Mutations in a nanobody designed against yeast YDL144C

The target is YDL144C, an uncharacterized protein from Saccharomyces cerevisiae: MSRILVIGAGGVGVITALSLWLKKESDVSLVVRSDYDRVLKHGYTIESCDYGRLEGWRPHHIYSSVEDAASAADNQGYNYIVVTTKNIIDGPVNSRVSNIIRPVLEKNKELHGPQLTTHILLVQNGIDIEKEIWAEFPREQYRYTVLSGIQLIGSTKIGSGHISQVGQDHLSCGAFDPQDAAAIQAANDFVRMYSNEGQNFVEFDPRVRYSRWKKLLYNAAINTSTALVGLDVPRCLEFGVNKKSTEIEVFHPAMREIIAIAASEGIIIEEEFITMFTEITRKKVFKPSMCVDCEKGQLMELEVILGNPIRIAKRNGVATPTLSILYNLLVLVQAKLKERKGLLKFDEKTATLVDE

The starting binder is a nanobody of 121 residues: EVQLVESGGGLVKPGGSLRLSCAASGFPFSSYAAAWFRQAPGKEREFVSAISSGGSTTYADSVKGRFTISRDNAKNSLYLQMNSLRAEDTAVYYCAAKYSKTYHWGQYDYWGQGTLVTVSS

Backbone model:
């Protein structure tokens, strides 16, 4: 029975833990930070379009921190580390994925040495998210694989210990290194462990990089625009000049720039996906995840969604006028959020940023 | 031995046309995405255009409408038709190829040595 640690207890993380728990093939642990005491005492209330209504639900184990999960007396090592946290690389250092997972990797290595390969599944948005893991954990010192989870789900924490899932769970899971046989096997095993026949849709993804660049069309154009203006997708489309300017002057140009950047990296995305991604949420009154994060006063995944593709564009000589405007305005929104959180201070008497 | 060999570069006046060719050998070209990049003196290399193994095309905004990428898989060849050339199109043009079902990070696998295009009065 695989031992699985899910890190992050937002809407995605809780549903991930629930799906694995329902399959009854895994020992499921969840890291629950601010809601730990509430969930320990009362469990989760879950309203799921896929899995039904549950009250008082808990996975097999809950912990208040990754450090506690790693140092638990009965910890026999985790086969999978599933990271569902937001990837805020311009945020606090302790929010870096490598720092988050390090206690578990070190404990697995202490317990098993080279006998346990740790499978790190990144269920996070953006591109180049795996590079930090490869840079921070040399393969001569650590036994691990890095897997990609692309999850299309409408799941939100709507209160302490209360999860609402209104969008059907679709997960695509694959290996970032497609020549790593252990990673491919681990991804296929995770697909099997996650699959609840008839209740969700989960598949092996043989082309992780293509899939992430394709999803970035939506994230880089629509998530960003909605976050900037605080509107759901239908309102963004209907409020445009002649009900057209948002898609013609903002969404489509941003998506074309992403397609060009992907092509400069050898990944060819068909232009028909511009129309597909513009239309999939046109009639769905909800706010994309970045917009929701911003409204909750939480930092955005700005660098992995916009920063990374723009840096690639600069390196490869691809023009990004639309993405660059979106990025630079959202840098200001991110700074505003950081200031509100006490991560940034502005001295109003001098009109300057307070360093250090 | 894998080779990509560009040809067709030269001197052309503004508003003129050139057709670049890239001959591929030593690998199954029909299974590869192919692209053109260019590098002007003192500048970074920049993306120009790409074509998938199935024929889908992508263009940088600066060349869209003026340049046309095409391929002939039977001849293992990639082409770039360049019309309405401008001084800023002056660069060394490189052919590149990437396995279209690749699992590797998104950089192109193979590169040619380049062909010089000069657009000048």
């Amino acid at each position: 029975m695989s031992r699985i640690l899910v890190i992050g207890a937002g809407g995605v993380g809780v549903i991930t833990a629930l799906s694995l728990w329902l399959k009854k093939e895994s020992d499921v642990s969840l890291v629950v930070r601010s809601d730990y005491d509430r969930v320990l005492k009362h469990g989760y209330t879950i309203e799921s379009c896929d899995y039904g209504r549950l009250e008082g639900w808990r996975p097999h184990h809950i912990y208040s921190s990754v450090e506690d999960a790693a140092s638990a007396a009965d910890n026999q090592g985790y086969n999978y580390i599933v990271v569902t946290t937001k990837n805020i690389i311009d945020g606090p250092v302790n929010s870096r994925v490598s720092n988050i997972i390090r206690p578990v990797l070190e404990k697995n290595k202490e317990l098993h040495g080279p006998q346990l390969t740790t499978h790190i599944l990144l269920v996070q948005n953006g591109i180049d998210i795996e590079k930090e893991i490869w840079a921070e954990f040399p393969r001569e010192q650590y036994r691990y694989t890095v897997l990609s989870g692309i999850q299309l789900i409408g799941s939100t924490k709507i209160g302490s210990g209360h999860i609402s899932q209104v969008g059907q769970d679709h997960l695509s899971c694959g290996a970032f290194d497609p020549q790593d046989a252990a990673a491919i096997q681990a991804a296929n095993d995770f697909v099997r462990m996650y699959s609840n026949e008839g209740q969700n849709f989960v598949e092996f993804d043989p082309r992780v990089r293509y899939s992430r660049w394709k999803k970035l069309l939506y994230n880089a154009a629509i998530n960003t625009s909605t976050a900037l203006v605080g509107l759901d997708v239908p309102r963004c489309l209907e409020f445009g000049v002649n009900k057209k300017s948002t898609e013609i002057e903002v969404f489509h140009p941003a998506m074309r720039e992403i397609i060009a950047i992907a092509a400069s990296e050898g990944i060819i995305i068909e232009e028909e996906f511009i129309t597909m991604f513009t239309e999939i949420t046109r009639k769905k009154v909800f706010k994309p995840s970045m917009c929701v994060d911003c409204e909750k006063g939480q930092l955005m995944e700005l660098e992995v969604i916009l920063g990374n593709p723009i840096r690639i564009a600069k390196r490869n000589g691809v023009a990004t006028p639309t993405l660059s405007i979106l990025y630079n305005l959202l840098v200001l929104v991110q700074a505003k959020l950081k200031e509100r959180k006490g991560l940034l201070k502005f001295d109003e008497k001098t009109a300057t940023l307070v360093d250090e | 031995e894998v080779q990509l060999v560009e040809s067709g570069g030269g001197l052309v006046k503004p508003g003129g046309s050139l057709r670049l060719s890239c001959a591929a050998s030593g690998f199954p070209f029909s299974s590869y995405a192919a692209a053109w990049f260019r590098q002007a003196p003192g500048k970074e290399r920049e993306f120009v255009s790409a074509i998938s193994s199935g024929g889908s095309t992508t263009y940088a905004d600066s060349v869209k409408g003026r340049f046309t990428i095409s391929r002939d898989n039977a001849k293992n060849s990639l082409y770039l038709q360049m019309n309405s050339l401008r001084a800023e199109d002056t660069a060394v043009y490189y052919c590149a190829a990437k396995y279209s079902k690749t699992y590797h990070w998104g950089q192109y696998d193979y590169w040619g040595q380049g062909t010089l295009v000069t657009v000048s009065s």

The target site in question centres on the stretch from I259 to E272, which runs out of one helix, through a short loop and into another. Around it lie E130, K131 and W134, the loop from F176 to Q179, R209, and R315 to V318. Numbering is sequential along each chain and follows no antibody scheme.

Every structure and binding outcome here is computed, not measured. The starting nanobody, which the predictions cannot place reliably on the target, is the first incumbent, meaning the best design so far. Each variant is made from the incumbent and compared with it.

The first variant combines F27->R in CDR1 with K98->R and K101->G in CDR3, none of the old residues having a known partner. Predicted binding is unchanged, and the starting design stays. Trading an aromatic ring for a charge and making CDR3 more flexible leaves the placement as uncertain as before.

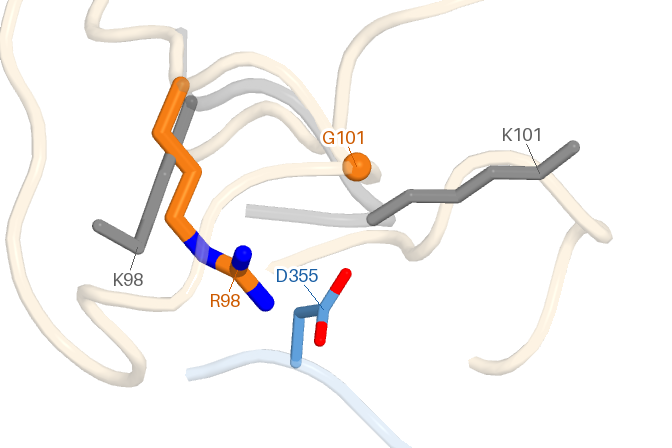
K98->R and K101->G near target D355, with the old binder overlaid on the new pose, old side chains in gray, new ones in orange and target residues in blue. These views use one predicted model apiece and draw its polar contacts as dashes; the discussion ignores those that don't recur across predictions.

F27->R appears again, now with A33->Y in CDR1 and K101->T in CDR3, likewise at positions without defined contacts. Predicted affinity stays just as poor, and the mutations are dropped. Tyrosine offers far more surface than alanine, but no dependable interface forms around it.

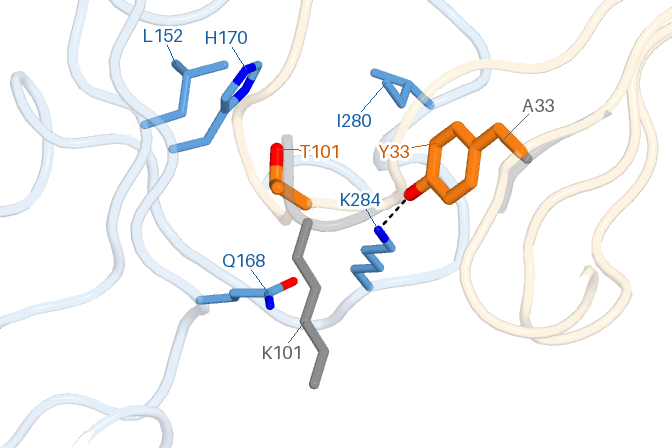
A33->Y and K101->T with target L152, Q168, H170, I280 and K284, the old binder overlaid on the new pose.

Next, F27->R is joined by K101->L and W105->Y, which remove a charge and shrink an aromatic ring in the still unplaced CDR3. Predicted binding is essentially unchanged, although this variant does become the incumbent. All three mutations are carried forward, without a trustworthy pose or evidence that any of them helps.

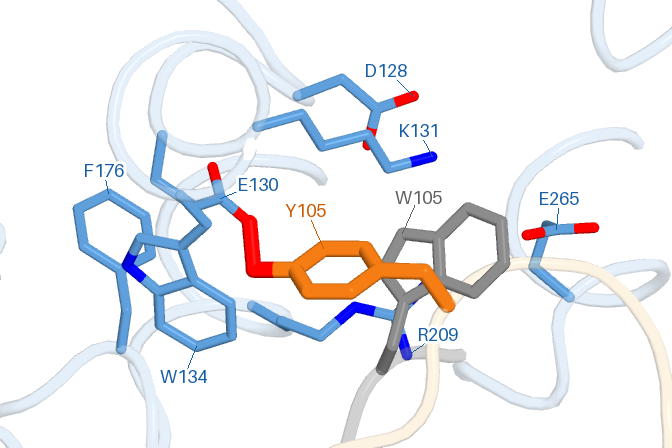
W105->Y among target D128, E130, K131, W134, F176, R209 and E265.

Y105->W restores the larger ring while Q107->H alters a nearby polar residue in CDR3; neither old side chain has an assignable contact. The pair makes no difference to predicted binding and is set aside. The nanobody's position remains unresolved.

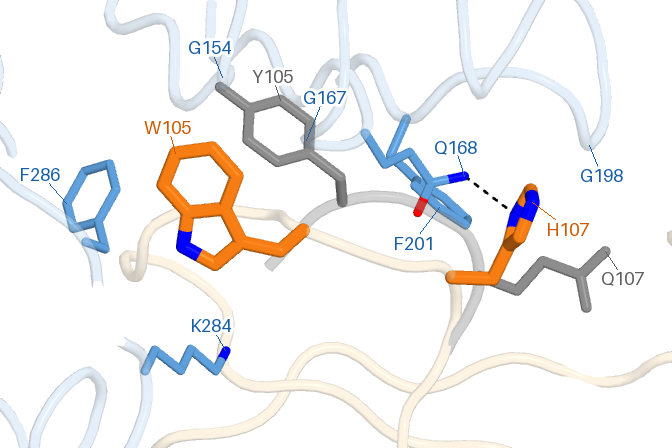
Y105->W and Q107->H with target Q168, F201, K284 and F286, the old binder overlaid on the new pose.

Another CDR3 variant puts Y105->W together with S100->P and H104->N, again replacing residues with no established partners. Predicted affinity is no different, so the incumbent stands. Proline restricts a loop's backbone, but any such stiffening is not enough here to define a complex.

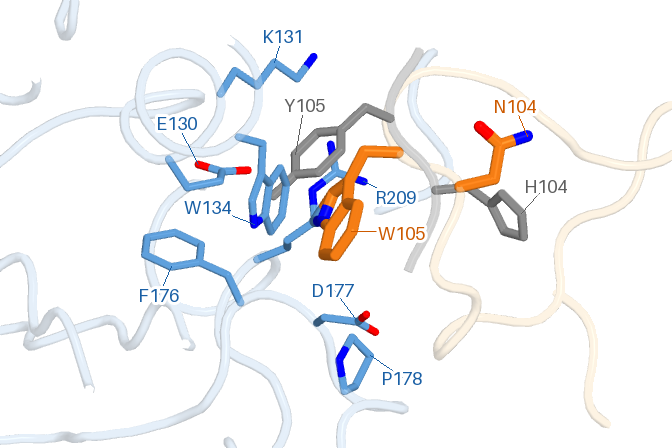
Y105->W and H104->N beside target E130, K131, W134, F176, D177, P178 and R209.

In CDR2, A50->M replaces a methyl group of unknown surroundings with a long, flexible hydrophobic chain. Predicted binding remains poor, and alanine is retained. There is still no reliable geometry from which to judge how methionine fits.

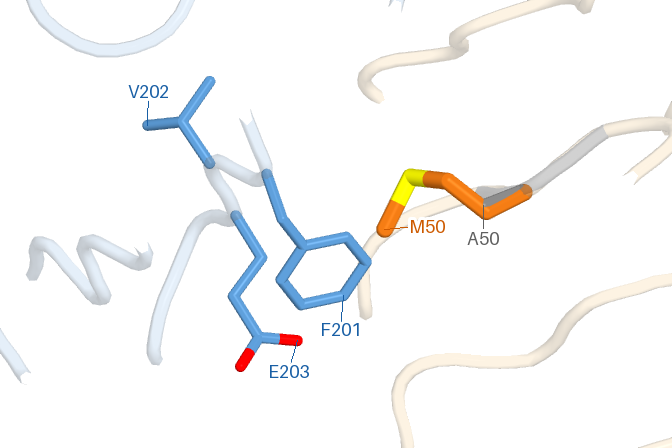
A50->M with target F201, V202 and E203, the old binder overlaid on the new pose.

H104->R and Y105->W place a positive charge next to a large ring, at two CDR3 positions that lack defined contacts. This too leaves predicted binding unchanged and is not kept. The site has many acidic residues, but an arginine added here does not settle the nanobody onto it.

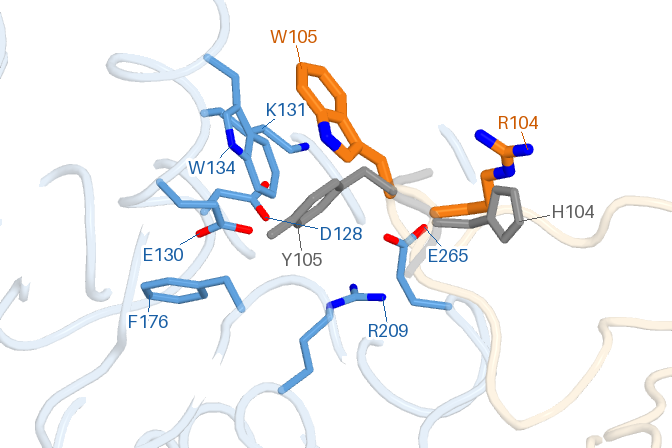
H104->R and Y105->W among target D128, E130, K131, W134, F176, R209 and E265.

Y105->W is then paired with L101->P, the old leucine being as unplaced as the tyrosine. No change in affinity is predicted, the pose stays uncertain and the incumbent holds. Restoring tryptophan at 105 has made no evident difference in any of these combinations.

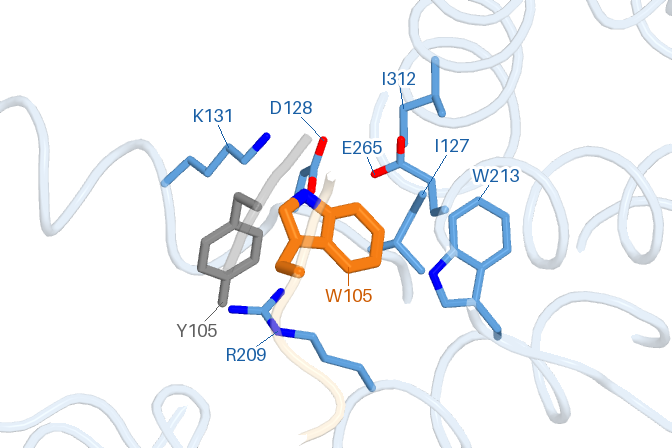
Y105->W with target I127, D128, K131, R209, W213, E265 and I312.

The next variant takes S56->R and T58->V in CDR2 with Y105->H in CDR3, starting once more from residues without known contacts. Predicted binding is greatly improved, and all three pass into the new incumbent. There is now an interface to read. Binder R56 lies against target E270 and forms a salt bridge with it, V58 nestles against target I259, A263 and I268, and H105 just grazes target R209.

Valine is close to threonine in shape but has a methyl in place of the hydroxyl, which suits that nonpolar patch, while arginine complements the acidic edge beside it. The contacts suggest that CDR2 matters most, but the three mutations arrive together and their contributions cannot be separated.

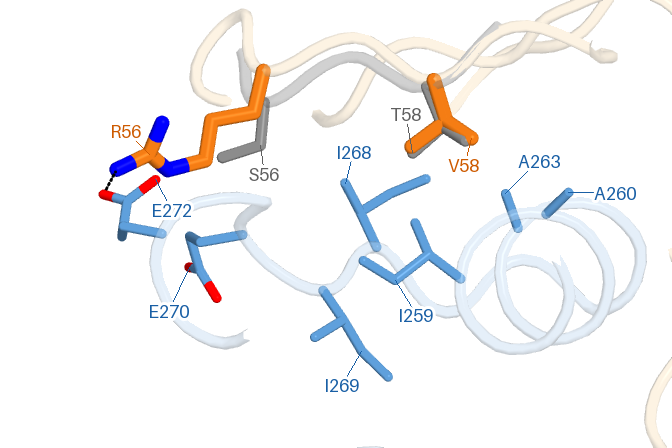
S56->R and T58->V against target I259, A260, A263, I268, I269, E270 and E272.

V58->R, H104->L and H105->Q follow. In the incumbent, V58 covers target I259, A263 and I268, H104 brushes target D177 and R209, and H105 lightly meets R209. Predicted affinity decreases sharply, and the variant is discarded. The defined pose is lost altogether. A long, charged side chain on the hydrophobic patch is a plausible cause, though the two CDR3 mutations may share the blame.

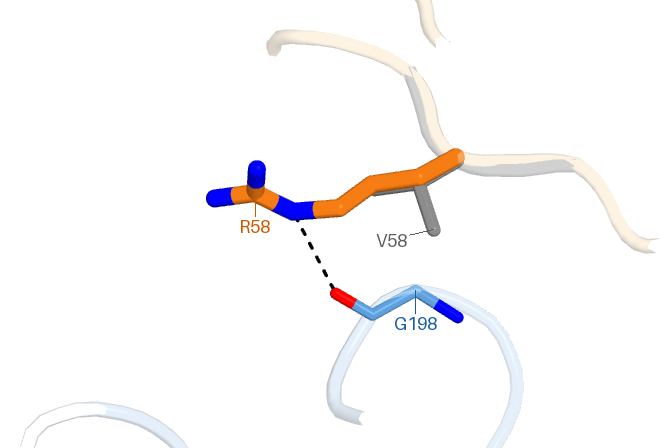
V58->R with target G198, the old binder overlaid on the new pose.

A broader variant makes R27->F and P28->T in CDR1, and S100->P, L101->K and H104->N in CDR3, returning 27 and 101 to their starting residues. Of the old side chains, only H104 reaches the target, with its marginal contacts to D177 and R209. Predicted binding is improved, and all five mutations are carried forward.

Binder K101 now skims target P178 and Q179, while the other four make no persistent contact. Binder R56 loses its salt bridge to target E270, and V58 its contact with target I268. The contacts do not explain the gain; an effect on loop shape is possible but unproven.

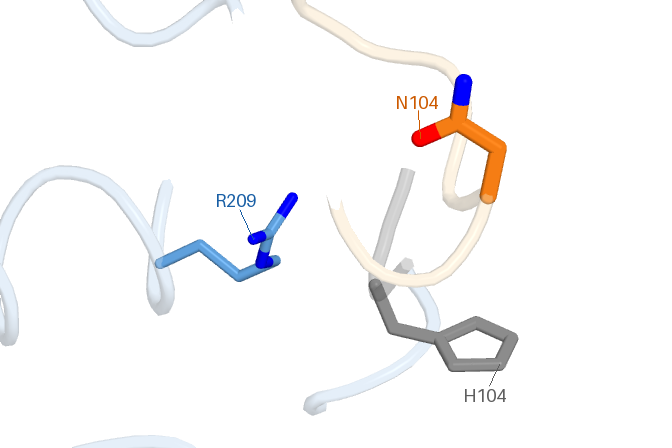
H104->N near target R209, the old binder overlaid on the new pose.

Y103->W enlarges a CDR3 residue that hydrogen bonds to target E130 and sits among target W134, F176, D177, P178 and R209. This mutation alone is expected to reduce affinity substantially, so tyrosine stays. The tryptophan still meets W134 and F176 through P178, and it hydrogen bonds to the F176 backbone, but it gives up E130 and R209.

Elsewhere, binder R56 switches its salt bridge from target E272 to E270, and binder V58 and K98 gain contacts with target I268 and E265, respectively, without making up the loss. The likely reading is that this pocket suits both the size of tyrosine and the reach of its hydroxyl toward the E130 carboxylate.

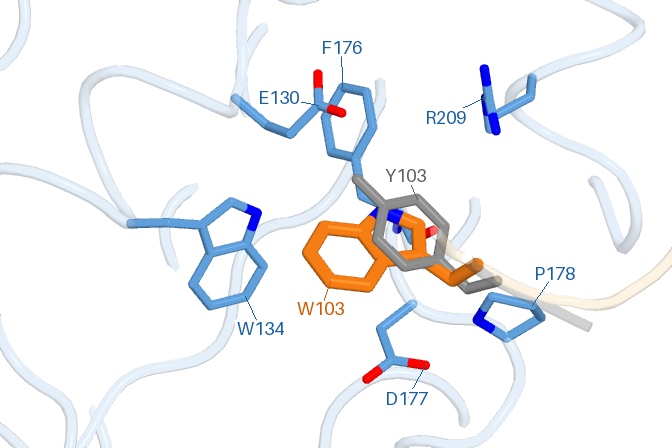
Y103->W among target E130, W134, F176, D177, P178 and R209.

S31->D in CDR1 comes with G106->H in CDR3. The serine has no consistent partner, and the glycine makes only glancing contact with target R209, S264 and E265. Predicted binding is about the same, and neither mutation is kept. D31 stays out of the interface, while H106 rests against target K131 and R315 and hydrogen bonds to both.

The binder also gains the R56 salt bridge to target E270, along with contacts from V58 to target I268 and from K98 to target E265. However, V58 leaves target A260, and Y103 loses its hydrogen bond to target E130. Gains and losses may simply cancel.

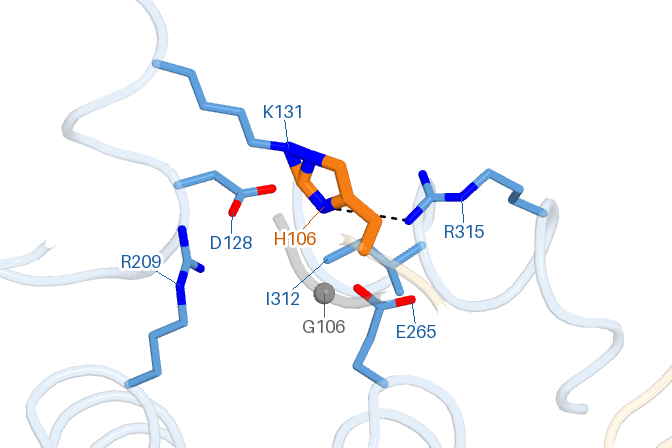
G106->H with target D128, K131, R209, E265, I312 and R315.

G106->H is next combined with Y108->W, also in CDR3. The glycine has the same light contacts, while Y108 lies along target S264, E265 and G266 and hydrogen bonds to the backbone of target A263. Predicted affinity is roughly unchanged, leaving the incumbent in place. H106 now hydrogen bonds to target D128, E265 and R315 and also touches I312. W108 covers the same residues as the tyrosine but bonds to the S264 backbone.

Binder A33 and A50 gain contacts with target G266 and A263, respectively, while V58 loses target A260 and K98 loses target G266. Binder R56 gives up its salt bridge to target E272 and approaches the like-charged target R207, which may offset the new bonds.

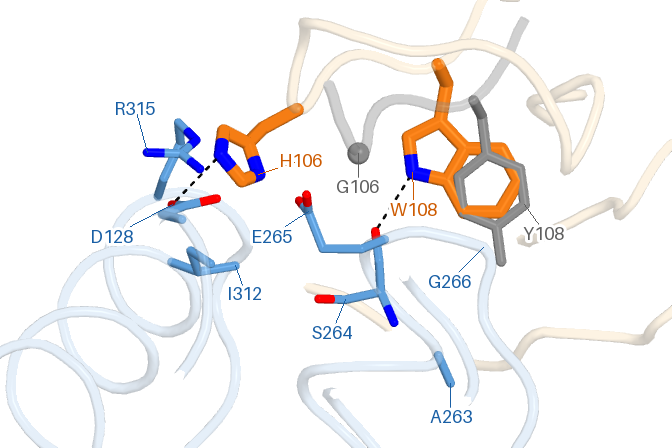
G106->H and Y108->W with target D128, A263, S264, E265, G266, I312 and R315.

Y108->W is also tried with the framework mutation A60->V. The tyrosine starts on the same target stretch, A263 to G266, and the alanine has no regular contact. Predicted affinity increases, and both mutations enter the incumbent. W108 again lies over target S264 to G266 and hydrogen bonds to the S264 backbone, whereas V60 finds no lasting partner.

Binder R56 regains its salt bridge to target E270, V58 exchanges target A260 for I268, K98 trades contact with target G266 for a hydrogen bond to the E265 backbone, and F37 leaves target S264. A broad indole with an NH donor plausibly suits this exposed backbone. Still, W108 is never tested alone and brings no net gain alongside H106, so V60 may contribute indirectly.

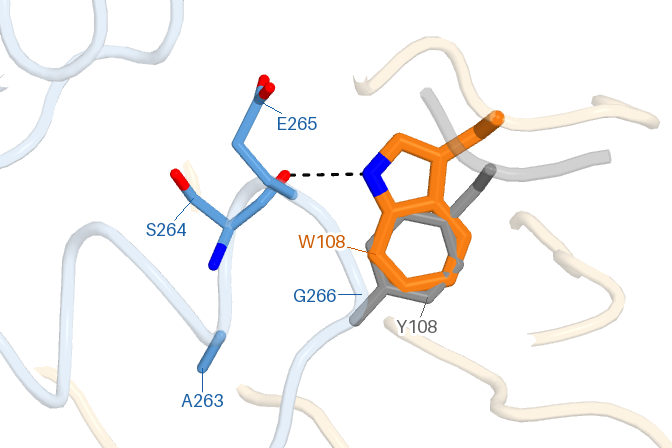
Y108->W over target A263, S264, E265 and G266.

S52->I changes a small polar CDR2 residue that rests against target I268. Predicted binding is greatly reduced, and serine is retained. The nanobody can no longer be placed reliably. Pairing one isoleucine with another looks reasonable, but there may be no room for the branched side chain, or CDR2 may need the serine to hold its shape.

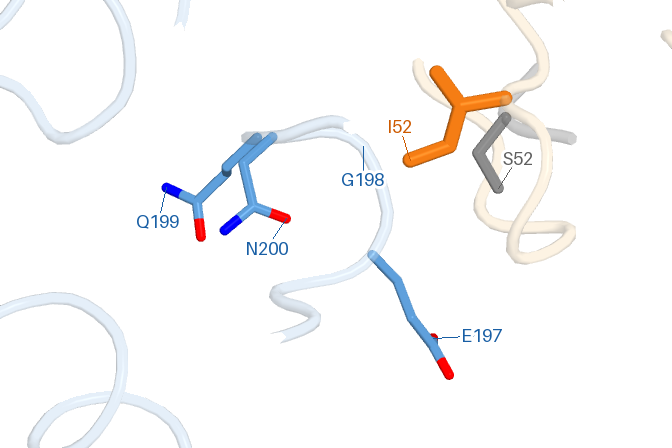
S52->I with target E197, G198, Q199 and N200, the old binder overlaid on the new pose.

A33->V adds two methyl groups to a CDR1 residue that only just reaches target G266. The mutation is expected to enhance affinity, and the variant becomes the incumbent. V33 fits against both G266 and I268 of the target, probably filling space that alanine leaves open. Binder Y103 also picks up contact with target P178, while R56 loses its salt bridge to target E270.

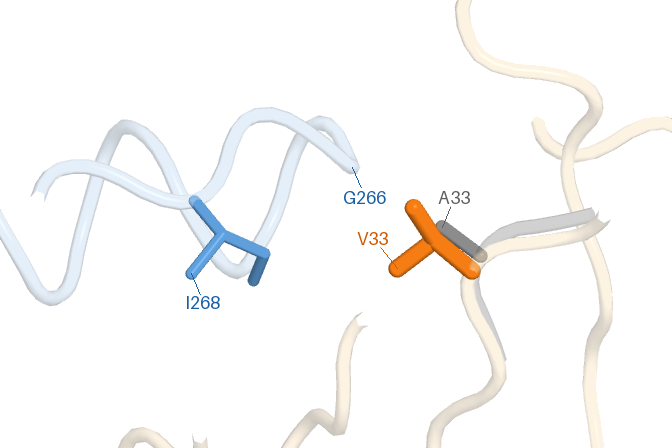
A33->V against target G266 and I268.

This incumbent is the best design overall: EVQLVESGGGLVKPGGSLRLSCAASGFTFSSYVAAWFRQAPGKEREFVSAISSGGRTVYVDSVKGRFTISRDNAKNSLYLQMNSLRAEDTAVYYCAAKYPKTYNHGQWDYWGQGTLVTVSS

It differs from the start by P28->T, A33->V, S56->R, T58->V, A60->V, S100->P, H104->N, W105->H and Y108->W. Its predicted binding is greatly improved over that of the starting nanobody, and its interface is modelled with confidence.

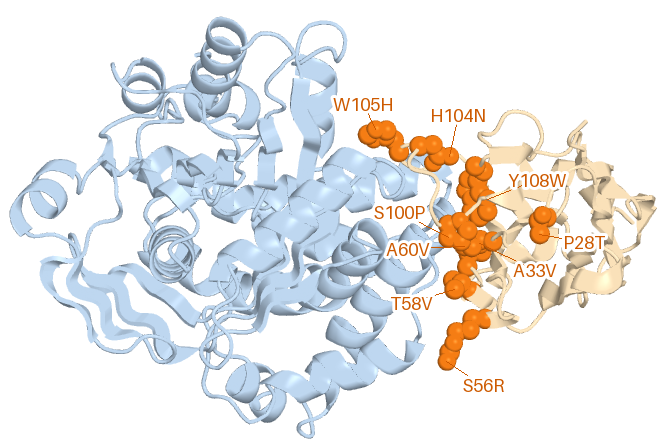
The whole final complex, with the target in pale blue, the binder in pale orange and the side chains that differ from the start as orange spheres.

The predictions favor compact side chains around the target patch formed by I259, A263, G266 and I268: valines at binder positions 33 and 58, and serine at 52. Of the retained mutations, only A33->V is shown to improve predicted binding by itself. At the acidic edge they favor designs with R56, which ends up lying against target E270 and salt bridging to E272. Its bridge to E270 comes and goes without tracking the outcomes.

In CDR3, the predictions favor tyrosine at 103, seated among target F176 to P178 and R209 and hydrogen bonded to E130 and W134. More tentatively, they favor tryptophan at 108 over the target backbone from S264 to G266. Binder H105 adds a contact with target K131. The framework takes part too, though these positions go untested: binder E46 meets target G317, and the F47 ring lies against target A263, S264 and V318 while its backbone hydrogen bonds to that of N316. Binder K98 remains close to target R209, a possible source of repulsion.

The predictions argue against isoleucine at 52, tryptophan at 103 and, less certainly, a long charged residue at 58. They show no net reward for the extra hydrogen bonds of histidine at 106 in either combination tried. What they favor is a close, modestly sized hydrophobic fit around target I268, with the binder's Y103 kept in its pocket.